The target is a MarR family DNA-binding transcriptional regulator from Actinomycetes.

Target sequence: MDLATLMFVSYRAMDERVVRVIRDAGYDVTPAQARIAQRIADDGSRLTDLAQSAQVTKQTASLLVAALEREGIVERVPDPEDGRARLIRLTERGRAASVAAMEVVMGVEKEWAEHLGPELTRDLREALVRLREVTDPYA

Starting binder, the first template: SNKAIITLQLIVALIGLYKPVQLRHLILKYIEEAIAELKDEEDKKKLKELYKEVKKIYEKYKKGKASKKEVERVLNKLKAFIEKVIAKLEAQQ

Predicted starting complex, target first:
Amino acid sequence: MDLATLMFVSYRAMDERVVRVIRDAGYDVTPAQARIAQRIADDGSRLTDLAQSAQVTKQTASLLVAALEREGIVERVPDPEDGRARLIRLTERGRAASVAAMEVVMGVEKEWAEHLGPELTRDLREALVRLREVTDPYA
Amino acid sequence: SNKAIITLQLIVALIGLYKPVQLRHLILKYIEEAIAELKDEEDKKKLKELYKEVKKIYEKYKKGKASKKEVERVLNKLKAFIEKVIAKLEAQQ
């Protein structure tokens, strides 16, 4: 099995666990929408920062955020430090969903780390971070 | 030993996320697990002290009596200690 397929299988397993939790909580969001919502900072995020963090174009980030806004997961607010700029912020409902999803993510990562051991887990994380240097146009 | 290292690594990962205040209950949960999994009594004692510091700064922040920068300073102190313990445990293997 090639490396790309191995990474996809692992990613899909995580994604399916997260989507199940989000659906059980009553949210009708796509995996891409859920992923970008997870990147929203405590005090909100600029769209450009979200795009970079989520590894998508600004145009894609804009579409995902608009969909999340229609679902009541996020809201747009003025940046208190620059009133001409806008921040994307999770609503109370969005924040609850994001915390629940992140609990699943960290639980799955713990399960994987217990299977792999801490040395291989650290090396895997480091390898993936280093791969961003050649795979991530926004790095 | 492997269990403790894994739990400590998860805490570092959580601190590195862009919303560590929002995820504070997870950070505290994994600190509690790490305390139970560590064998070195001095490391356990120090981590218990840091647990109390983290709980305290989060409560102050929630009440508007601490800044985000002050929360980050406490979390960076925790991260630095955890990285030292990981390195020590890895060297013992």

All structures and binding outcomes here are computed predictions, not laboratory measurements.

## Trial 1

Q: Binder Leu17 (helix 1) touches target Met102, and loop residue Val21 hydrogen-bonds through its backbone to target Asp42. Could L17G and V21Y tighten the predicted hold?

A: No, it stays similar, and the template stands. Gly17 loses Met102, but binder Leu14 picks it up, perhaps compensating. Tyr21 keeps the backbone bond and leans against Asp42.

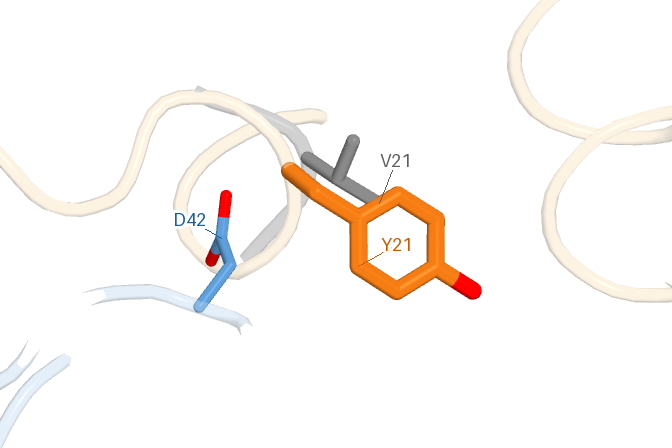
V21Y beside target Asp42, with the old side chain gray, the new one orange and target residues blue. The close-ups each come from a single predicted structure, whose polar contacts are dashed; the text counts only contacts that most of the models share.

## Trial 2

Q: Binder Leu10 (helix 1) rests against target Met106 and Lys110. Does L10S leave predicted binding better or worse?

A: Worse, so Leu10 stays. Serine only grazes those residues and is probably too small and polar to replace leucine's hydrophobic contact.

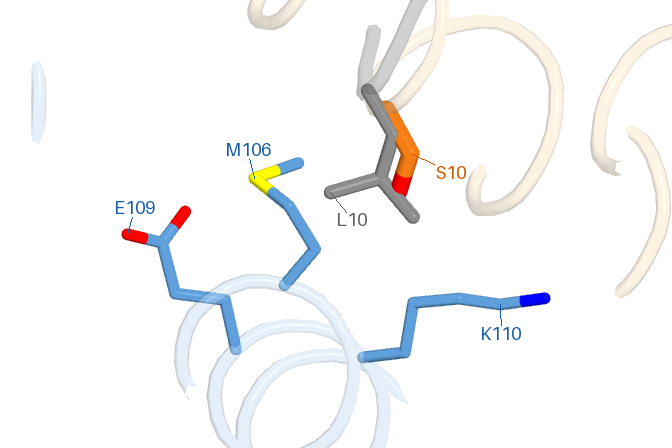
L10S with target Met106, Glu109 and Lys110.

## Trial 3

Q: In the binder's loop, Tyr18 brushes target Arg39 and Asp42, and Lys19 hydrogen-bonds to target Gln38 and Ser98. In helix 2, Leu26 meets target Met102 and Glu103, and Tyr30 meets target Met106. Weaker or stronger in prediction: the binder with Y18F, K19R, L26F and Y30F?

A: Neither, and none is kept. Phe18 contacts target Arg39 and Ser53, Arg19 adds hydrogen bonds, Phe26 adds target Val99, and Phe30 keeps Met106. Binder Leu10 loses Met106, which may offset these gains.

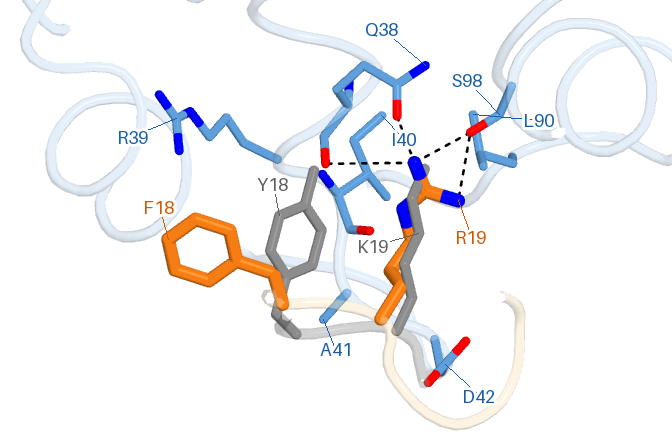
K19R and Y18F with target Gln38 through Asp42, Leu90 and Ser98.

## Trial 4

Q: Binder Val21 and Gln22, where the loop enters helix 2, both hydrogen-bond through their backbones to target Asp42. What happens to predicted binding with V21M and Q22S?

A: It probably improves, and this becomes the template. Met21 keeps the backbone bond, while Ser22 bonds through its side chain. A short hydroxyl may suit the carboxylate, though neither change is isolated here.

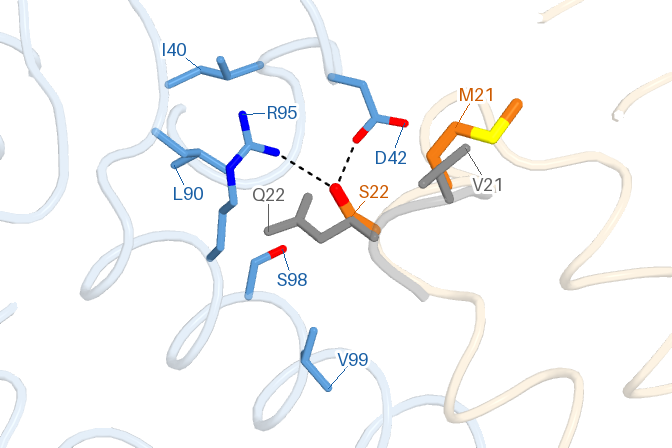
Q22S and V21M with target residues including Asp42 and Arg95.

## Trial 5

Q: In binder helix 2, Leu23 touches target Met102, and His25 has no lasting contact. Is predicted binding preserved, improved or reduced following L23Y and H25E?

A: Preserved, so the template stands. Tyr23 hydrogen-bonds to target Gln38 and Ser98 and adds target Val99, while Glu25 forms a salt bridge with target Arg95. Binder Tyr18 loses its bonds to the backbone of target Gln38 and Arg39, possibly cancelling the benefit.

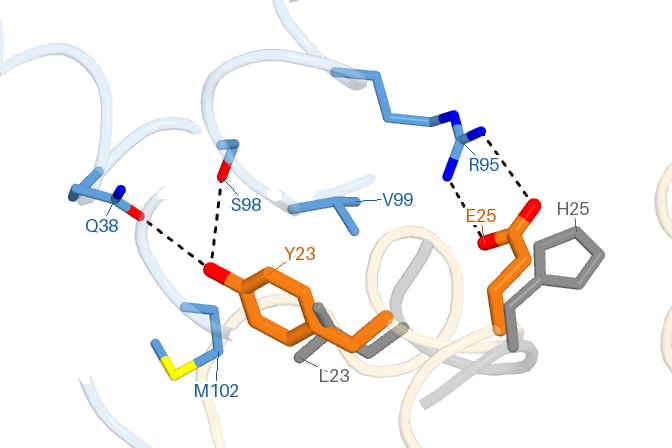
L23Y and H25E with target Gln38, Arg95, Ser98, Val99 and Met102.

## Trial 6

Q: Binder Gln9 (helix 1) touches target Pro118 and hydrogen-bonds to its backbone, while binder Glu37 (helix 2) has no regular partner. Could Q9E and E37V give a tighter predicted hold?

A: No, a looser one, and both are dropped. Glu9 trades Pro118 for a salt bridge with target Arg122, and Val37 finds no partner. Glutamate cannot donate glutamine's hydrogen bond, which may matter, though binder Tyr18 also loses contacts.

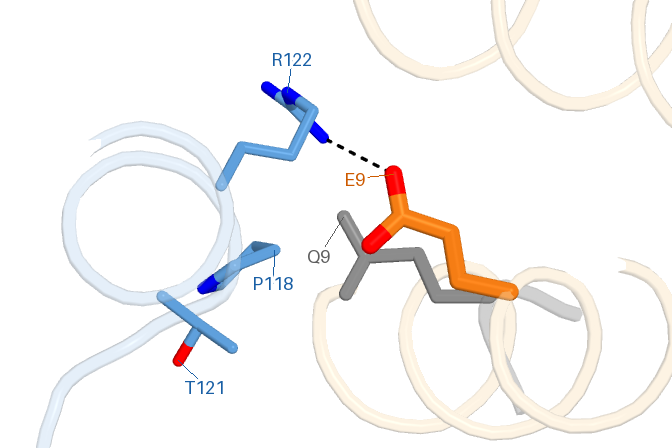
Q9E with target Pro118, Thr121 and Arg122.

## Trial 7

Q: Binder Tyr18 hydrogen-bonds to the backbone of target Gln38 and Arg39. Binder Ser22 bonds to target Asp42, Leu23 touches target Met102, and Glu41 (helix 3) has no steady contact. Do Y18G, S22I, L23Y and E41K leave predicted binding better or worse?

A: Better, and all enter the template. Ile22 bonds to Asp42 through its backbone and lies against target Arg95. Tyr23 bonds to target Ser98 and covers Val99 and Met102. Gly18 and Lys41 make no lasting contact. Fuller packing by helix 2 may help, but no single change can be credited.

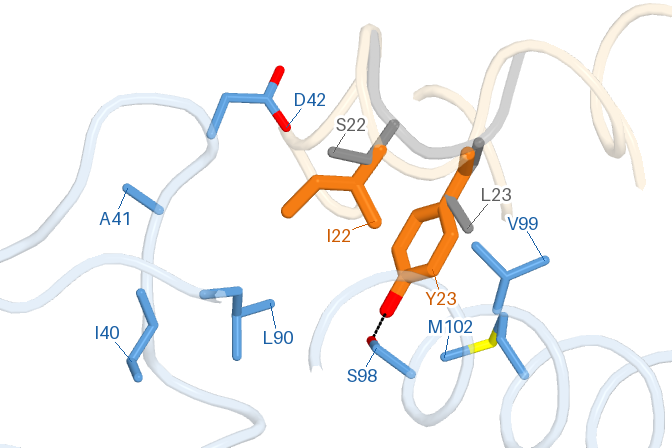
S22I and L23Y with target residues including Asp42, Ser98, Val99 and Met102.

## Trial 8

Q: Binder Gln9, Leu10 and Leu14 meet target Pro118, Lys110 and Met106 respectively, and binder Tyr23 spans target Ser98, Val99 and Met102. Weaker or stronger in prediction: the binder with Q9M, L10M, L14M and Y23H?

A: Weaker, so the template stands. Each methionine reaches more target residues, but the hydrogen bonds to Pro118 and Ser98 disappear, and His23 misses Val99. These losses may outweigh the wider contact.

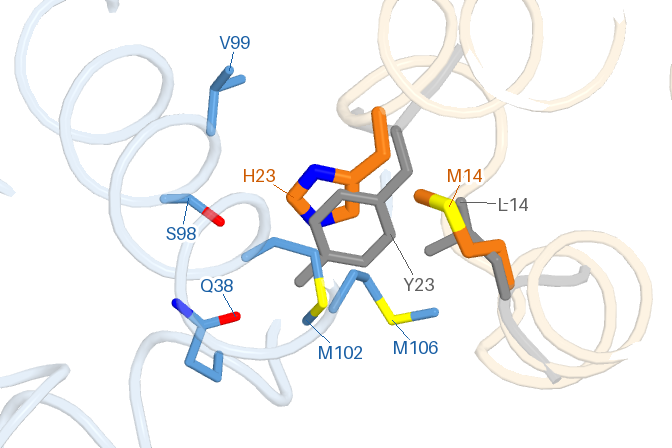
Y23H and L14M with target Gln38, Ser98, Val99, Met102 and Met106.

## Trial 9

Q: Binder Ile6 (helix 1) nestles among target Lys110, Ala113, Glu114 and Pro118. What happens to predicted binding with I6T?

A: It probably deteriorates, so Ile6 stays. Thr6 keeps only Lys110 and Ala113, and binder Gln9 lets go of Pro118. Isoleucine's larger nonpolar side chain likely seats this end of the helix.

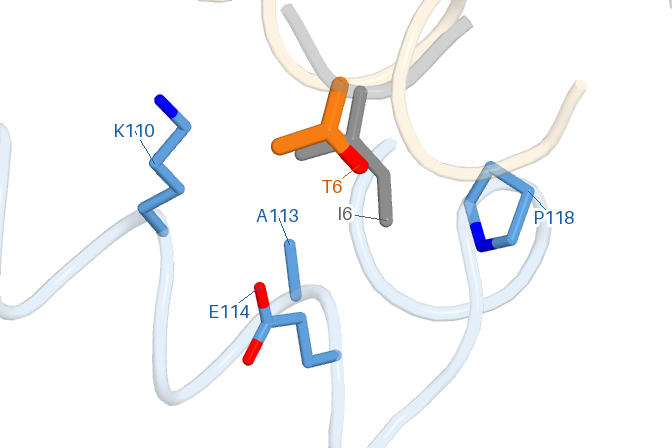
I6T with target Lys110, Ala113, Glu114 and Pro118.

## Trial 10

Q: Binder Ile22 touches target Asp42 and Arg95, and binder Tyr61 (helix 3) skims target Asp43. Is predicted binding preserved, improved or reduced following I22G and Y61F?

A: Preserved, and neither is kept. Phe61 has no steady contact. Gly22 loses the packing but retains the backbone bond to Asp42, suggesting that isoleucine's bulk is dispensable.

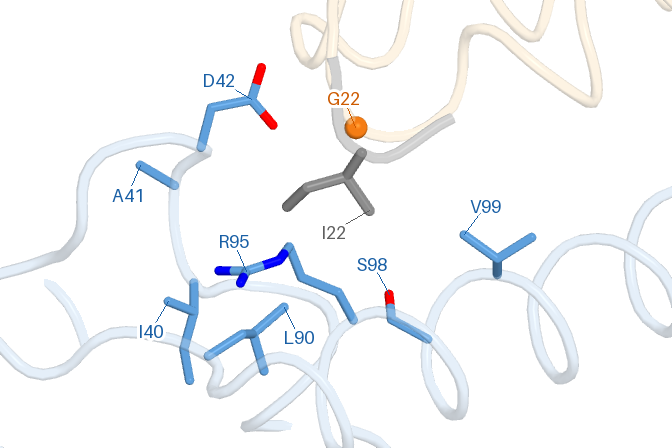
I22G with target residues including Asp42, Leu90 and Arg95.

## Trial 11

Q: Binder Gln9 bonds to target Pro118, and binder Tyr23 meets target Ser98, Val99 and Met102. Could Q9I and Y23H tighten the predicted hold?

A: No, it loosens, and both are dropped. Ile9 touches Pro118 and target Arg122 without a hydrogen bond, while His23 keeps only Met102. Either loss could be responsible.

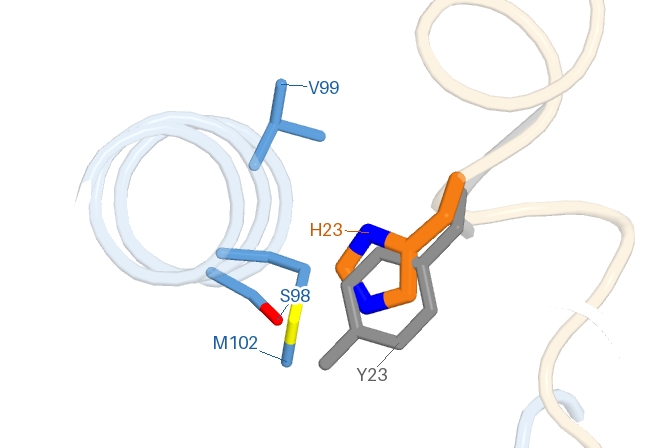
Y23H with target Ser98, Val99 and Met102.

## Trial 12

Q: Binder Ile6 sits by target Ala113 and Pro118, and binder Tyr23 by target Val99 and Met102. Binder Glu33 (helix 2) and Glu90 (helix 4) form salt bridges with target Lys110 and Arg122 respectively. Do I6L, Y23N, E33I and E90D leave predicted binding better or worse?

A: Far worse, and the template stands. The binder can no longer be placed reliably, so its contacts cannot explain the result. Disturbing several anchors together may be too much.

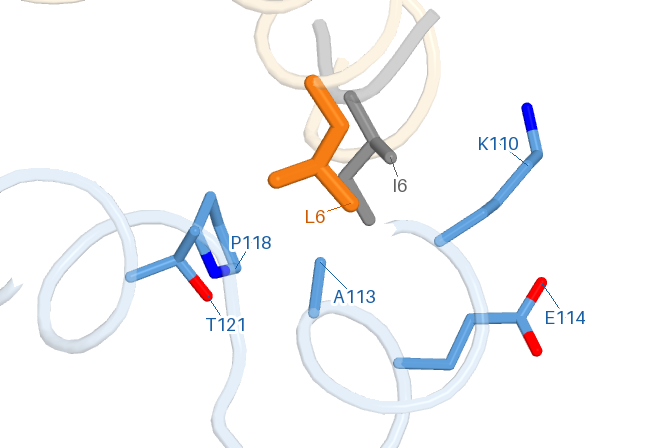
I6L with target Lys110, Ala113, Glu114, Pro118 and Thr121.

## Trial 13

Q: Binder Leu10 touches target Lys110, and loop residue Pro20 grazes target Asp42. Weaker or stronger in prediction: the binder with L10S and P20D?

A: Weaker, so neither is kept. Ser10 merely brushes target Met106, and Asp20 stays at the edge of Asp42. Losing leucine probably hurts as in trial 2, and like charges may add a penalty.

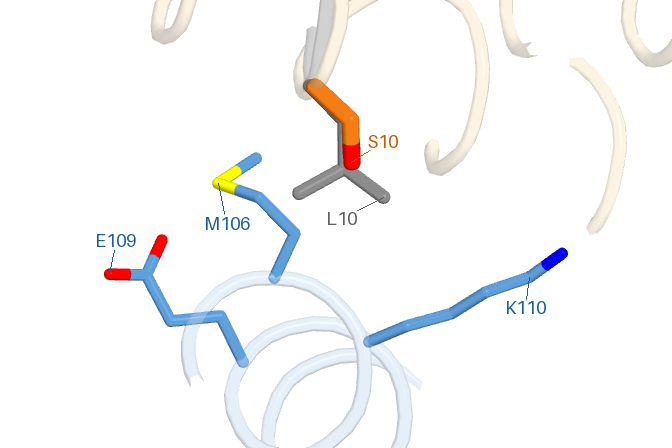
L10S with target Met106, Glu109 and Lys110.

## Trial 14

Q: Binder His25 (helix 2) has no steady target partner. What happens to predicted binding with H25E alone?

A: It probably improves, and Glu25 joins the template. It forms a salt bridge with target Arg95, and binder Ile22 gains a backbone bond to that arginine, although binder Tyr23 loses its bond to target Ser98. Charge pairing likely helps, and its benefit may have been masked by the different loop contacts in trial 5.

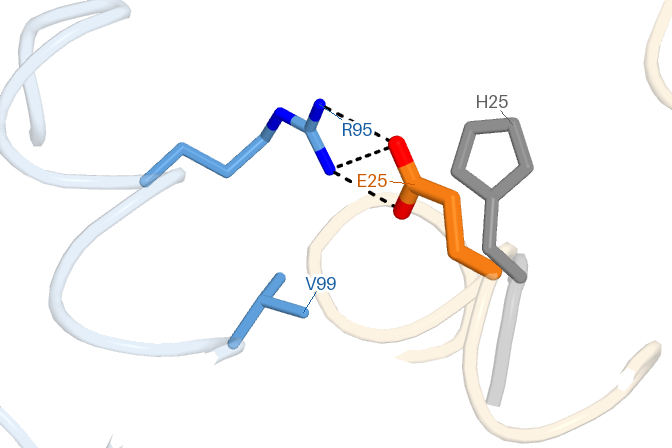
H25E with target Arg95 and Val99.

## Trial 15

Q: Binder Leu10 touches target Lys110, which also forms a salt bridge with binder Glu33. Is predicted binding preserved, improved or reduced following L10V and E33D?

A: Reduced, and both are dropped. Val10 contacts Lys110 and target Met106, but Asp33 loses the bridge, probably because it is too short. Valine may share the blame.

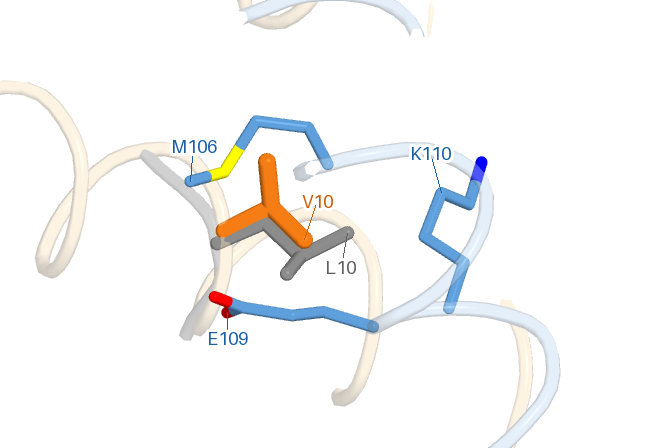
L10V with target Met106, Glu109 and Lys110.

## Trial 16

Q: Binder Met21 rests against target Asp42 and bonds to it through the backbone. Could M21V give a tighter predicted hold?

A: No, the hold stays similar, and Met21 remains. Valine keeps both interactions. Tyrosine also kept the bond in trial 1, so the backbone seems to matter more than the side chain.

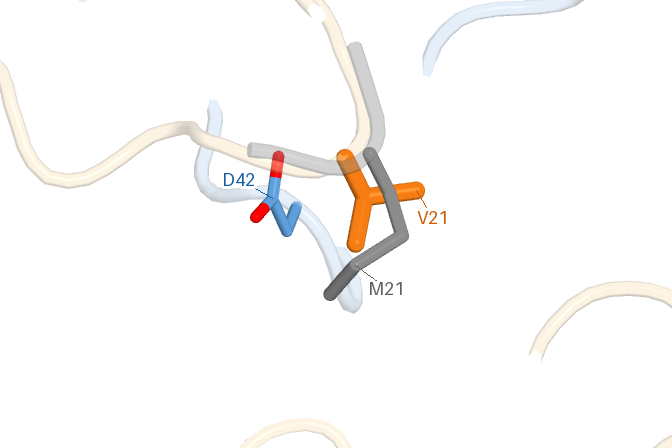
M21V beside target Asp42.

## The resulting design

The best design comes from trial 14. It carries Y18G, V21M, Q22I, L23Y, H25E and E41K, and is predicted to bind far better than the starting binder.

Final sequence: SNKAIITLQLIVALIGLGKPMIYRELILKYIEEAIAELKDKEDKKKLKELYKEVKKIYEKYKKGKASKKEVERVLNKLKAFIEKVIAKLEAQQ

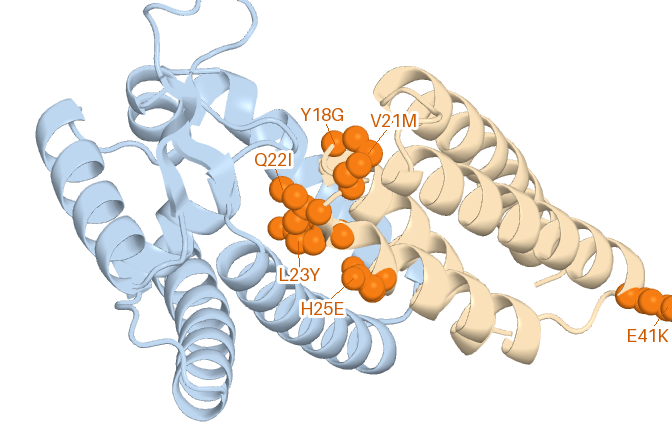
The final complex, with the target pale blue, the binder pale orange and side chains that differ from the start as orange spheres.

On binder helix 1, the predictions favor sizeable nonpolar side chains: Ile6 near target Ala113 and Pro118, and Leu10 against target Lys110. They disfavor small polar replacements at either position. Gln9 appears useful as a hydrogen-bond donor to the Pro118 backbone, though it is never changed alone.

Binder positions 21 and 22 hold target Asp42 through their backbones and tolerate varied side chains. On helix 2, the predictions favor Tyr23 over target Val99 and Met102, Glu25 opposite target Arg95, and Glu33 reaching target Lys110. Designs with histidine or asparagine at 23, or aspartate or isoleucine at 33, fare worse in prediction, always alongside other changes. Avoid giving up established hydrogen bonds and salt bridges merely to touch more of the target.